# Side chains at the interface of a DIP0260 minibinder

The target was the nucleoid-associated protein DIP0260 from Actinomycetes.

Target sequence: MTQPDMSQILAQAQQMQAKLQEAQREILATTVTGTAGNGLVSIDMQGNGMVSSVTIDPKVVDADDVETLQDLLVGAFAEAHEKLGTLAEQKMGPLSQGFDGLGGMF

Starting minibinder: SAEERARRIAERLMRLPPERFERFLRRRGRGVPPQLVDIVVKLYQFLDRFENGGLFPKIPESLREIFFEMLSKFVKRFMPDQLDEMLEELD

Predicted complex (target, then binder):
């Protein structure tokens, strides 16, 4: 039987699967907040990319200047999007070592 | 070489939908412990959900590449006598 032992390979693979599932759960359970205008507009975005809340300070609600509000919303979305990308790197980037370790056992 | 063929197989496997990846691997991996095949299939299904299932954010490129390297070594180690047949089937 070629070493490492098959039970060691299976244990490593099961650990890797569990870590990956946990990382997914953590990302999907997280909400990030993107803001613009120094907090005048705020967007809460869930880990799956769905927006769960939008907060707009009434000071930027102006029927004669809708473009400012639109620009602030785009900026808040962009910040929320960037934070989710950072979260994915934080949770999944280190898992590359587990896959590399598993491949080395083959 | 066997390494080159295993890498080409892994590349083609990673282009398959998860259902076809699973069927292919279970058929060709009958000599592999079923629990290990299960885990490899589940890892691929996980990656596919992030890339093609509409989940956001996308997985890091480095994780996808390392999975590819692992899959290539898995194929070479556990299916070395089937490499040509596997390539022909995946063509």
């Amino acid at each position: 039987m070629t070493q490492p032992d098959m039970s060691q390979i299976l244990a490593q693979a099961q650990q890797m699967q569990a870590k990956l599932q946990e990382a997914q759960r953590e990302i999907l359970a997280t909400t990030v907040t993107g803001t613009a205008g120094n907090g005048l507009v705020s967007i809460d975005m869930q880990g799956n990319g769905m927006v769960s809340s939008v907060t707009i300070d009434p000071k930027v609600v102006d029927a004669d200047d809708v473009e400012t509000l639109q620009d602030l919303l785009v900026g808040a979305f962009a910040e929320a999007h960037e934070k989710l990308g950072t979260l994915a790197e934080q949770k999944m980037g280190p898992l590359s070592q587990g896959f590399d370790g598993l491949g080395g056992m083959f | 070489s066997a390494e080159e063929r295993a890498r080409r197989i892994a590349e083609r496997l990673m282009r398959l939908p998860p259902e076809r990846f699973e069927r292919f691997l279970r058929r060709r991996g009958r000599g592999v412990p079923p629990q290990l095949v299960d885990i490899v299939v589940k890892l691929y299904q996980f990656l596919d959900r992030f890339e093609n299932g509409g989940l956001f954010p996308k997985i890091p490129e480095s994780l996808r590449e390392i999975f590819f390297e692992m899959l290539s070594k898995f194929v070479k180690r556990f299916m070395p006598d089937q490499l040509d047949e596997m390539l022909e089937e995946l063509d």

All structures and outcomes here were computed rather than measured, with each mutation's effect inferred from how a structure prediction model rated the interface.

## Helix 3, the loop and the far end of helix 4

Trial 1 made L43S in binder helix 3, and the variant was predicted to bind better. The leucine had rested against target F99, and the smaller serine still did. Nearby, binder F46 reached target L95, binder Q35 picked up target L10, and binder I39 traded target Q14 for M16. Removing bulk may have let the surrounding side chains settle more closely against the target. This variant became the incumbent, the design on which further mutations were made.

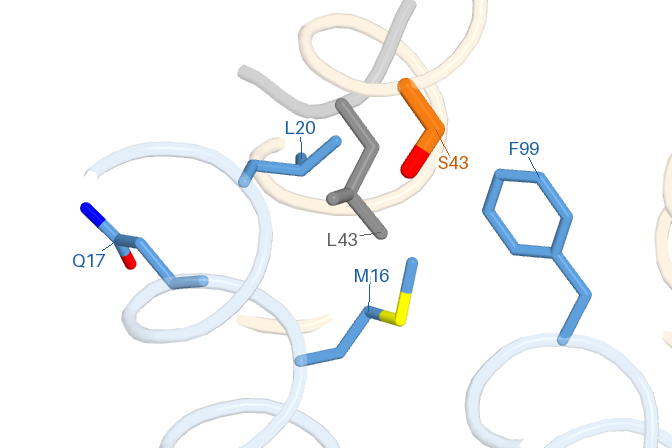
L43S with target M16, Q17, L20 and F99, showing the old side chain in gray, the new one in orange and the target's residues in blue. The close-ups each come from a single predicted structure, whose polar contacts are dashed; some don't hold up in repeat predictions, and the text doesn't count them.

Trial 2 combined Q35K and R49H in helix 3 with R77Y in helix 4, and predicted binding was essentially unchanged. Position 35 let go of target L10, and position 49 lost its faint contact with target Q24 and L28. The tyrosine at 77 stayed on target F106 and added P4. Binder L36 exchanged target L10 for F106, while binder I39 gained target L20. Gains and losses may have cancelled, and the incumbent stayed.

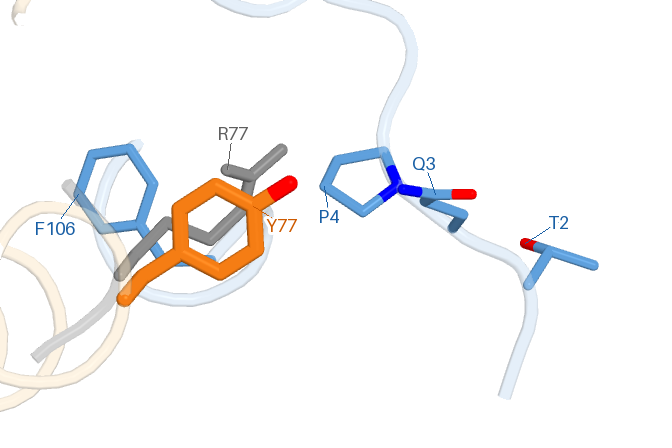
R77Y beside target T2, Q3, P4 and F106.

Trial 3 tested F56T alone, in the loop between helices 3 and 4, with a neutral predicted effect. The phenylalanine had only grazed target H81 and L84, and the threonine did likewise. In this background the ring apparently had little packing to lose. The mutation was not kept.

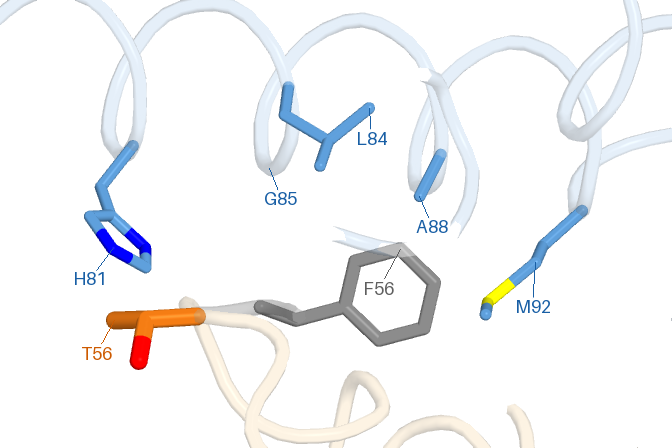
F56T with target H81, L84, G85, A88 and M92.

Trial 4, F74D in helix 4, was predicted to destabilize the complex severely. The phenylalanine had lain against target F106, but with aspartate the binder could not be placed reliably, so there were no new contacts to interpret. A short, charged side chain is costly to bury and a poor partner for an aromatic ring, which probably explains the result. The incumbent kept F74.

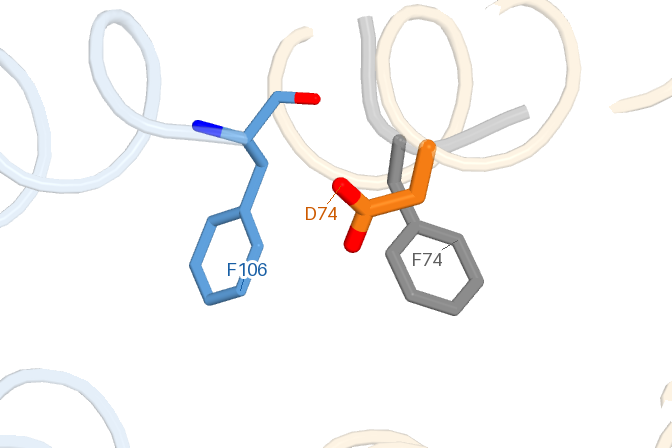
F74D and target F106.

## Around target L20, M92 and F99

Trial 5 put two tryptophans into helix 4, P60W and L63W, and was inferior by the score. The proline had sat against target E89 and M92, whereas its replacement found no consistent partner. The tryptophan at 63 retained target M92, L95, S96 and F99 and extended to L20. Binder L55 gained target G49, but binder F50, P57 and M70 lost target M92, G85 and F99, respectively. The added bulk may have disturbed the surrounding packing, though neither mutation could be blamed separately. Both were dropped.

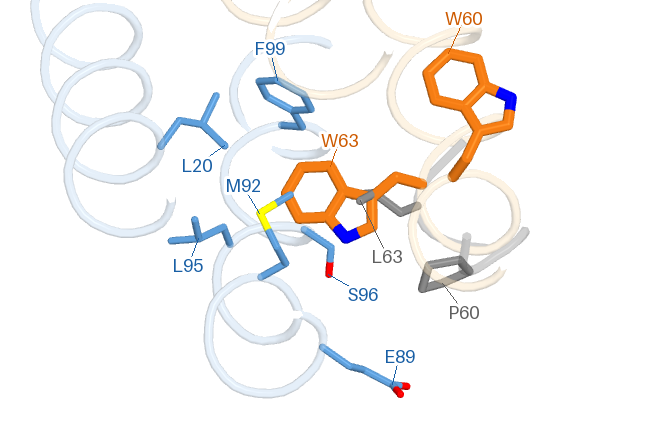
P60W and L63W among target L20, E89, M92, L95, S96 and F99.

Trial 6 brought together F50I in helix 3, L55Q in the loop and F67V in helix 4, and the predicted effect was negative. The isoleucine held target M92 but no longer reached I27. The glutamine settled against target N48, which the leucine had only brushed, and the valine remained on target F99. Although binder I39 gained target L102, binder L63 lost target L95 and S96, and binder M70 lost target F99. Exchanging two rings for shorter, branched side chains plausibly left the hydrophobic center underfilled. The incumbent was retained.

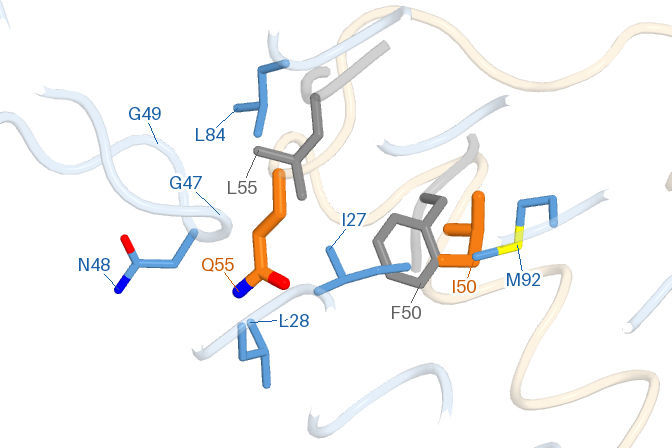
F50I and L55Q near target I27, L28, N48, G49 and M92.

Trial 7 made S43F and R49W in helix 3 and F56H in the loop, and came out level by the score. Position 43 still touched target F99. The tryptophan lay across target Q24, I27 and L28, a patch the arginine had hardly engaged, while the histidine merely skimmed target H81. Other contacts shifted both ways: binder K42 gained target Q17, for example, and binder L63 lost target L95. Better packing at 49 may have offset a cost elsewhere, but a large residue at 43 was evidently tolerable in this combination. None of these mutations was carried forward.

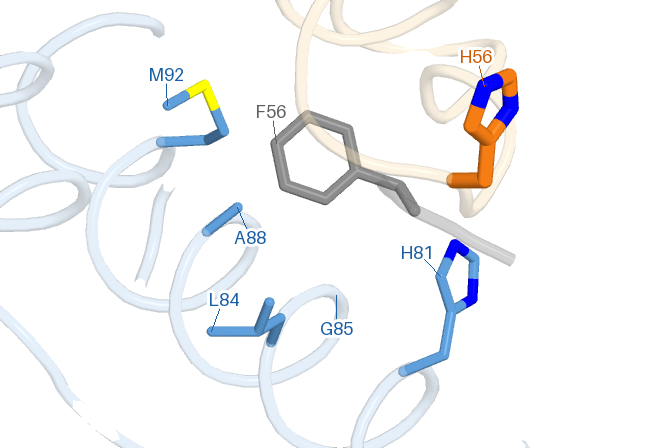
F56H alongside target H81, L84, G85, A88 and M92.

Trial 8, with F46A in helix 3 and P57V and L63M in helix 4, was predicted to bind far worse. Binder F46 had spanned target L20, Q24 and L95, whereas alanine scarcely reached target Q17 and L20. Position 57 moved from target G85 to L84, and the methionine at 63 kept the leucine's partners while adding target L20. The whole binder shifted, pulling its P33 off target M6 and its Q35 and L36 off target L10. Losing a ring that bridged the target's helices was a likely cause, although no variant isolated it. The set was discarded.

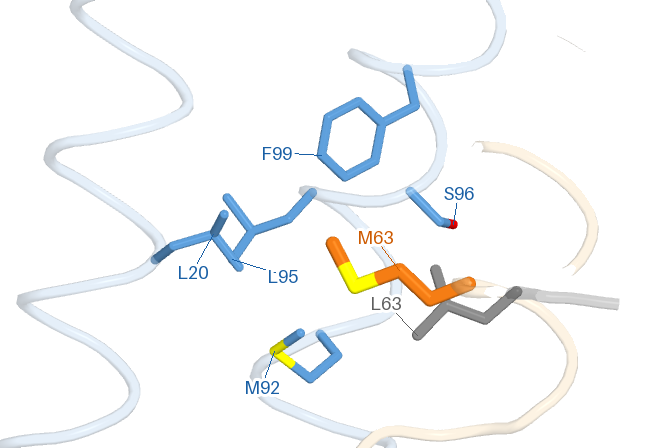
L63M with target L20, M92, L95, S96 and F99.

## The loop and its flanking helices

Trial 9 paired R49F in helix 3 with I66K in helix 4, and the pair was predicted to stabilize the complex. The phenylalanine turned a glancing contact with target Q24 and L28 into steady packing. The lysine kept the isoleucine's contacts with target F99 and D100, added S96 and formed a salt bridge with D100. Lysine suits such a boundary because its hydrocarbon stem can lie along a ring while its charged tip meets a carboxylate. Binder I39, K42 and F50 also gained target L102, Q17 and Q24, respectively. Either mutation or both could have been responsible, and both entered the incumbent.

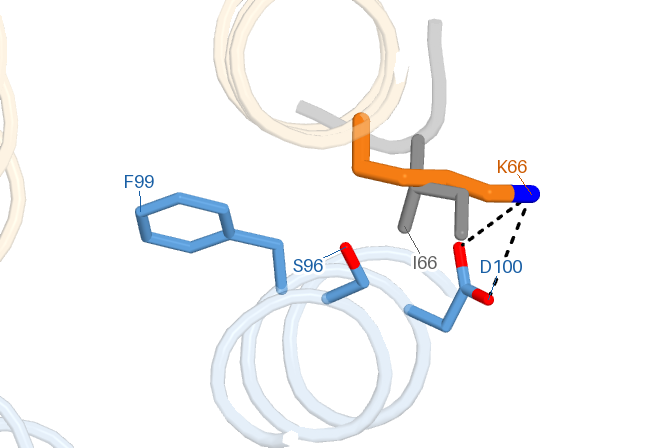
I66K next to target S96, F99 and D100.

In trial 10, L55T in the loop and F74Y in helix 4 left predicted binding about where it was. The threonine replaced the leucine's packing against target N48 with a hydrogen bond to that residue's backbone. The tyrosine stayed against target F106, and binder K66 lost target S96. Set beside F74D, this suggested that position 74 could accept a polar group as long as the ring remained. The incumbent did not change.

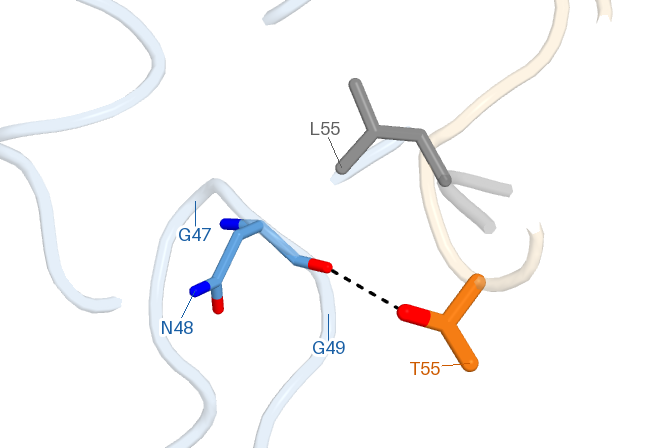
L55T by target G47, N48 and G49.

Trial 11 changed the start of helix 4 with I59V, P60I and S62R, and the predicted effect was positive. Positions 59 and 60 both stayed on target M92, with the valine also touching target E89. The serine at 62 had only brushed target S96, whereas the arginine formed a salt bridge with target E89. In the loop, binder F56 gained target A88 and M92. The new charge pair and a better-seated loop were both plausible contributors, but their shares could not be separated. All three mutations were carried forward.

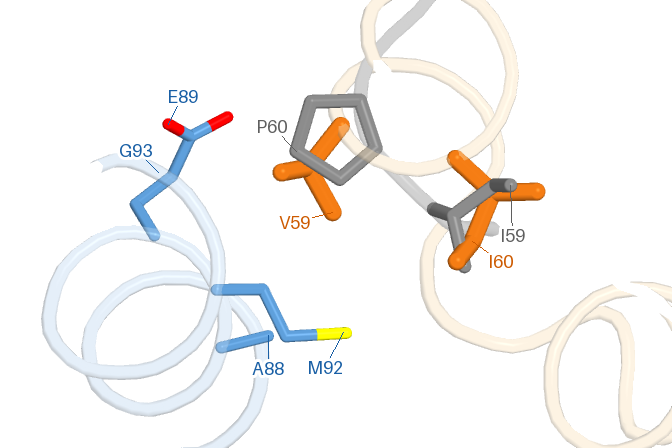
I59V and P60I with target A88, E89, M92 and G93.

Trial 12 combined F56H in the loop with L63M and K73E in helix 4, and was far inferior by the score. By now binder F56 was nestled among target I27, L84, G85, A88 and M92, of which histidine kept only L84 and A88. The methionine at 63 lost target S96, the glutamate at 73 lost target G103, and binder R77 lost its hydrogen bond to the backbone of target M105. F56H had been part of a neutral set in trial 7, so it may have become costly once the ring was well packed. However, L63M had also appeared in the poor trial 8, and K73E reversed a charge. The incumbent stood.

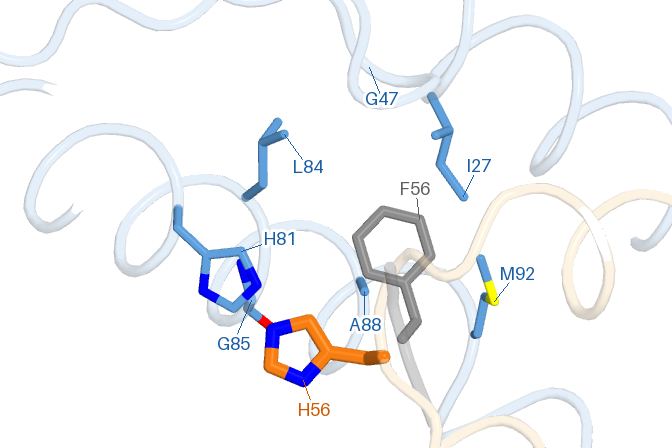
F56H amid target I27, H81, L84, G85, A88 and M92.

Trial 13 introduced K58Y and L63F in helix 4, and the variant was predicted to bind much worse. Neither residue at 58 made a lasting contact. The phenylalanine at 63 kept target M92, L95 and F99 but lost S96. Binder F46 and F50 lost target A23 and M92, respectively, and binder L55 left target N48 for H81, making a hydrogen bond through its own backbone. A rigid ring at 63 may have crowded its neighbors, though an indirect effect of K58Y could not be excluded. Neither mutation was kept.

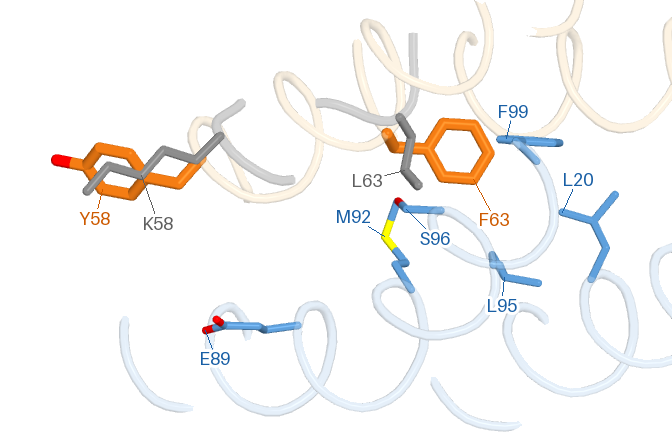
K58Y and L63F with target L20, E89, M92, L95, S96 and F99.

## Around target L102

Trial 14 made M70V alone in helix 4 and had no appreciable predicted effect. The methionine had touched target F99, L102, G103 and F106, and valine kept all but G103. Binder K66 lost target S96, and binder F78 lost target M6. A shorter hydrophobic residue seemed sufficient here, but it offered no advantage and was not adopted.

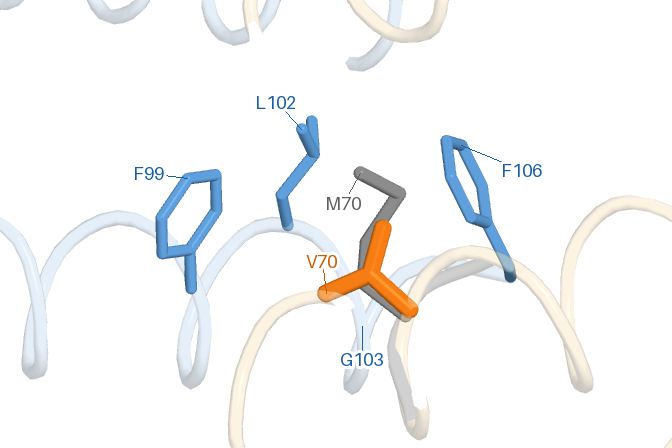
M70V beside target F99, L102, G103 and F106.

Trial 15, I39V in helix 3, roughly tied with the incumbent by the score. Valine reached the same target residues as isoleucine: A13, M16, Q17 and L102. Elsewhere, binder P33 gained target L10 and binder K66 lost target S96. The extra carbon of isoleucine appeared to add little, though the incumbent retained it.

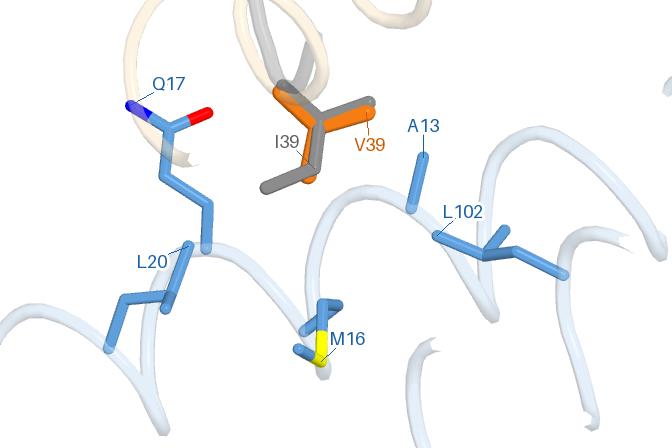
I39V among target A13, M16, Q17, L20 and L102.

Trial 16 joined N52E in helix 3 and L55G in the loop to M70V, a combination predicted to destabilize the complex. Position 52 had no regular target partner before or after. Glycine at 55 gave up the leucine's packing against target N48 and G49, leaving only faint contact with target H81 and G85. The valine at 70 behaved as in trial 14, where it had been neutral, so suspicion fell on the other two mutations. Glycine, which removes a side chain and loosens the backbone, seemed the likelier cause. The set was dropped.

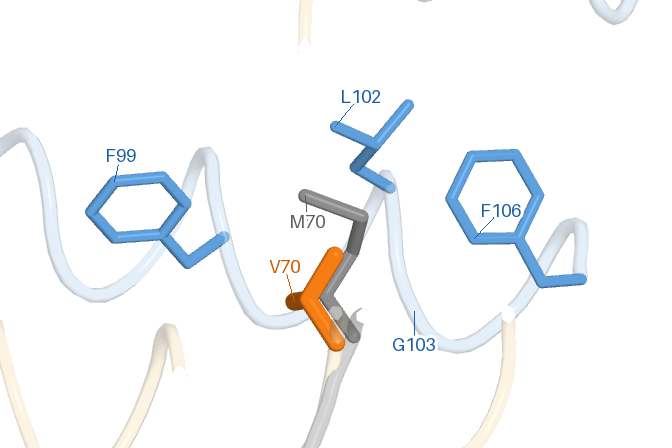
M70V in the triple mutant, with target F99, L102, G103 and F106.

Trial 17 shortened the same helix 4 side chain further with M70A, and predicted binding hardly moved. Alanine only grazed target F99, G103 and F106 and no longer reached L102. The contacts did not explain why so much packing could go at no evident cost, a reminder that touching the target does not always mean contributing much. The incumbent kept its methionine.

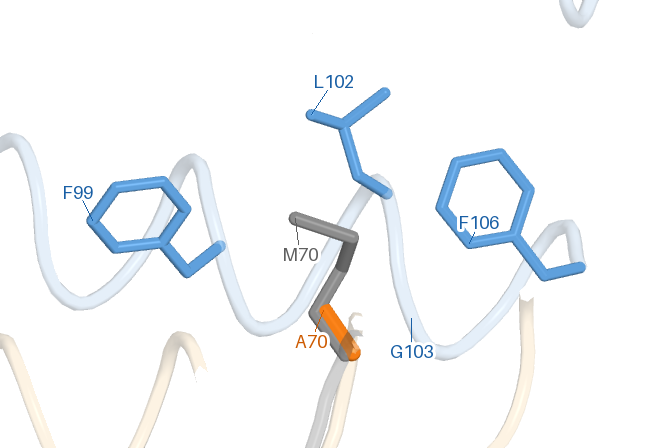
M70A with target F99, L102, G103 and F106.

## The whole interface

The best design overall was the incumbent from trial 11, carrying L43S, R49F, I59V, P60I, S62R and I66K. It was predicted to bind far better than the start, and its interface was modelled with confidence.

Final sequence: SAEERARRIAERLMRLPPERFERFLRRRGRGVPPQLVDIVVKSYQFLDFFENGGLFPKVIERLREKFFEMLSKFVKRFMPDQLDEMLEELD

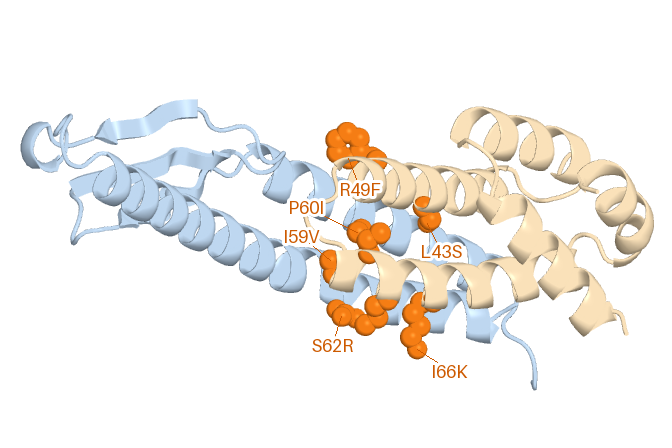
The final complex, with the target in pale blue, the binder in pale orange and the side chains that differ from the start as orange spheres.

For this target, the predictions favored a closely fitted hydrophobic face. Binder F46 and F50 bridged the target's L20 to I27 stretch and its M92 region, binder F56 covered target L84 to M92, and binder L63 and F67 met target F99. An aromatic residue at binder position 74, opposite target F106, had the most direct support from a single mutation. Leucine looked best at binder position 63, since every variant with tryptophan, methionine or phenylalanine there fared worse, though always alongside other mutations.

Around that face, the favored combinations placed positive residues at binder positions 62 and 66, opposite target E89 and D100, and a ring at binder position 49, against target Q24 and L28. On the binder, serine was preferred to leucine at 43, valine and isoleucine suited 59 and 60, and positions 39 and 70 tolerated smaller side chains. The predictions argued against aspartate at 74 and, less directly, against removing the rings at 46, 50 and 67, putting glycine at 55, or replacing F56 once the loop lay snugly against the target.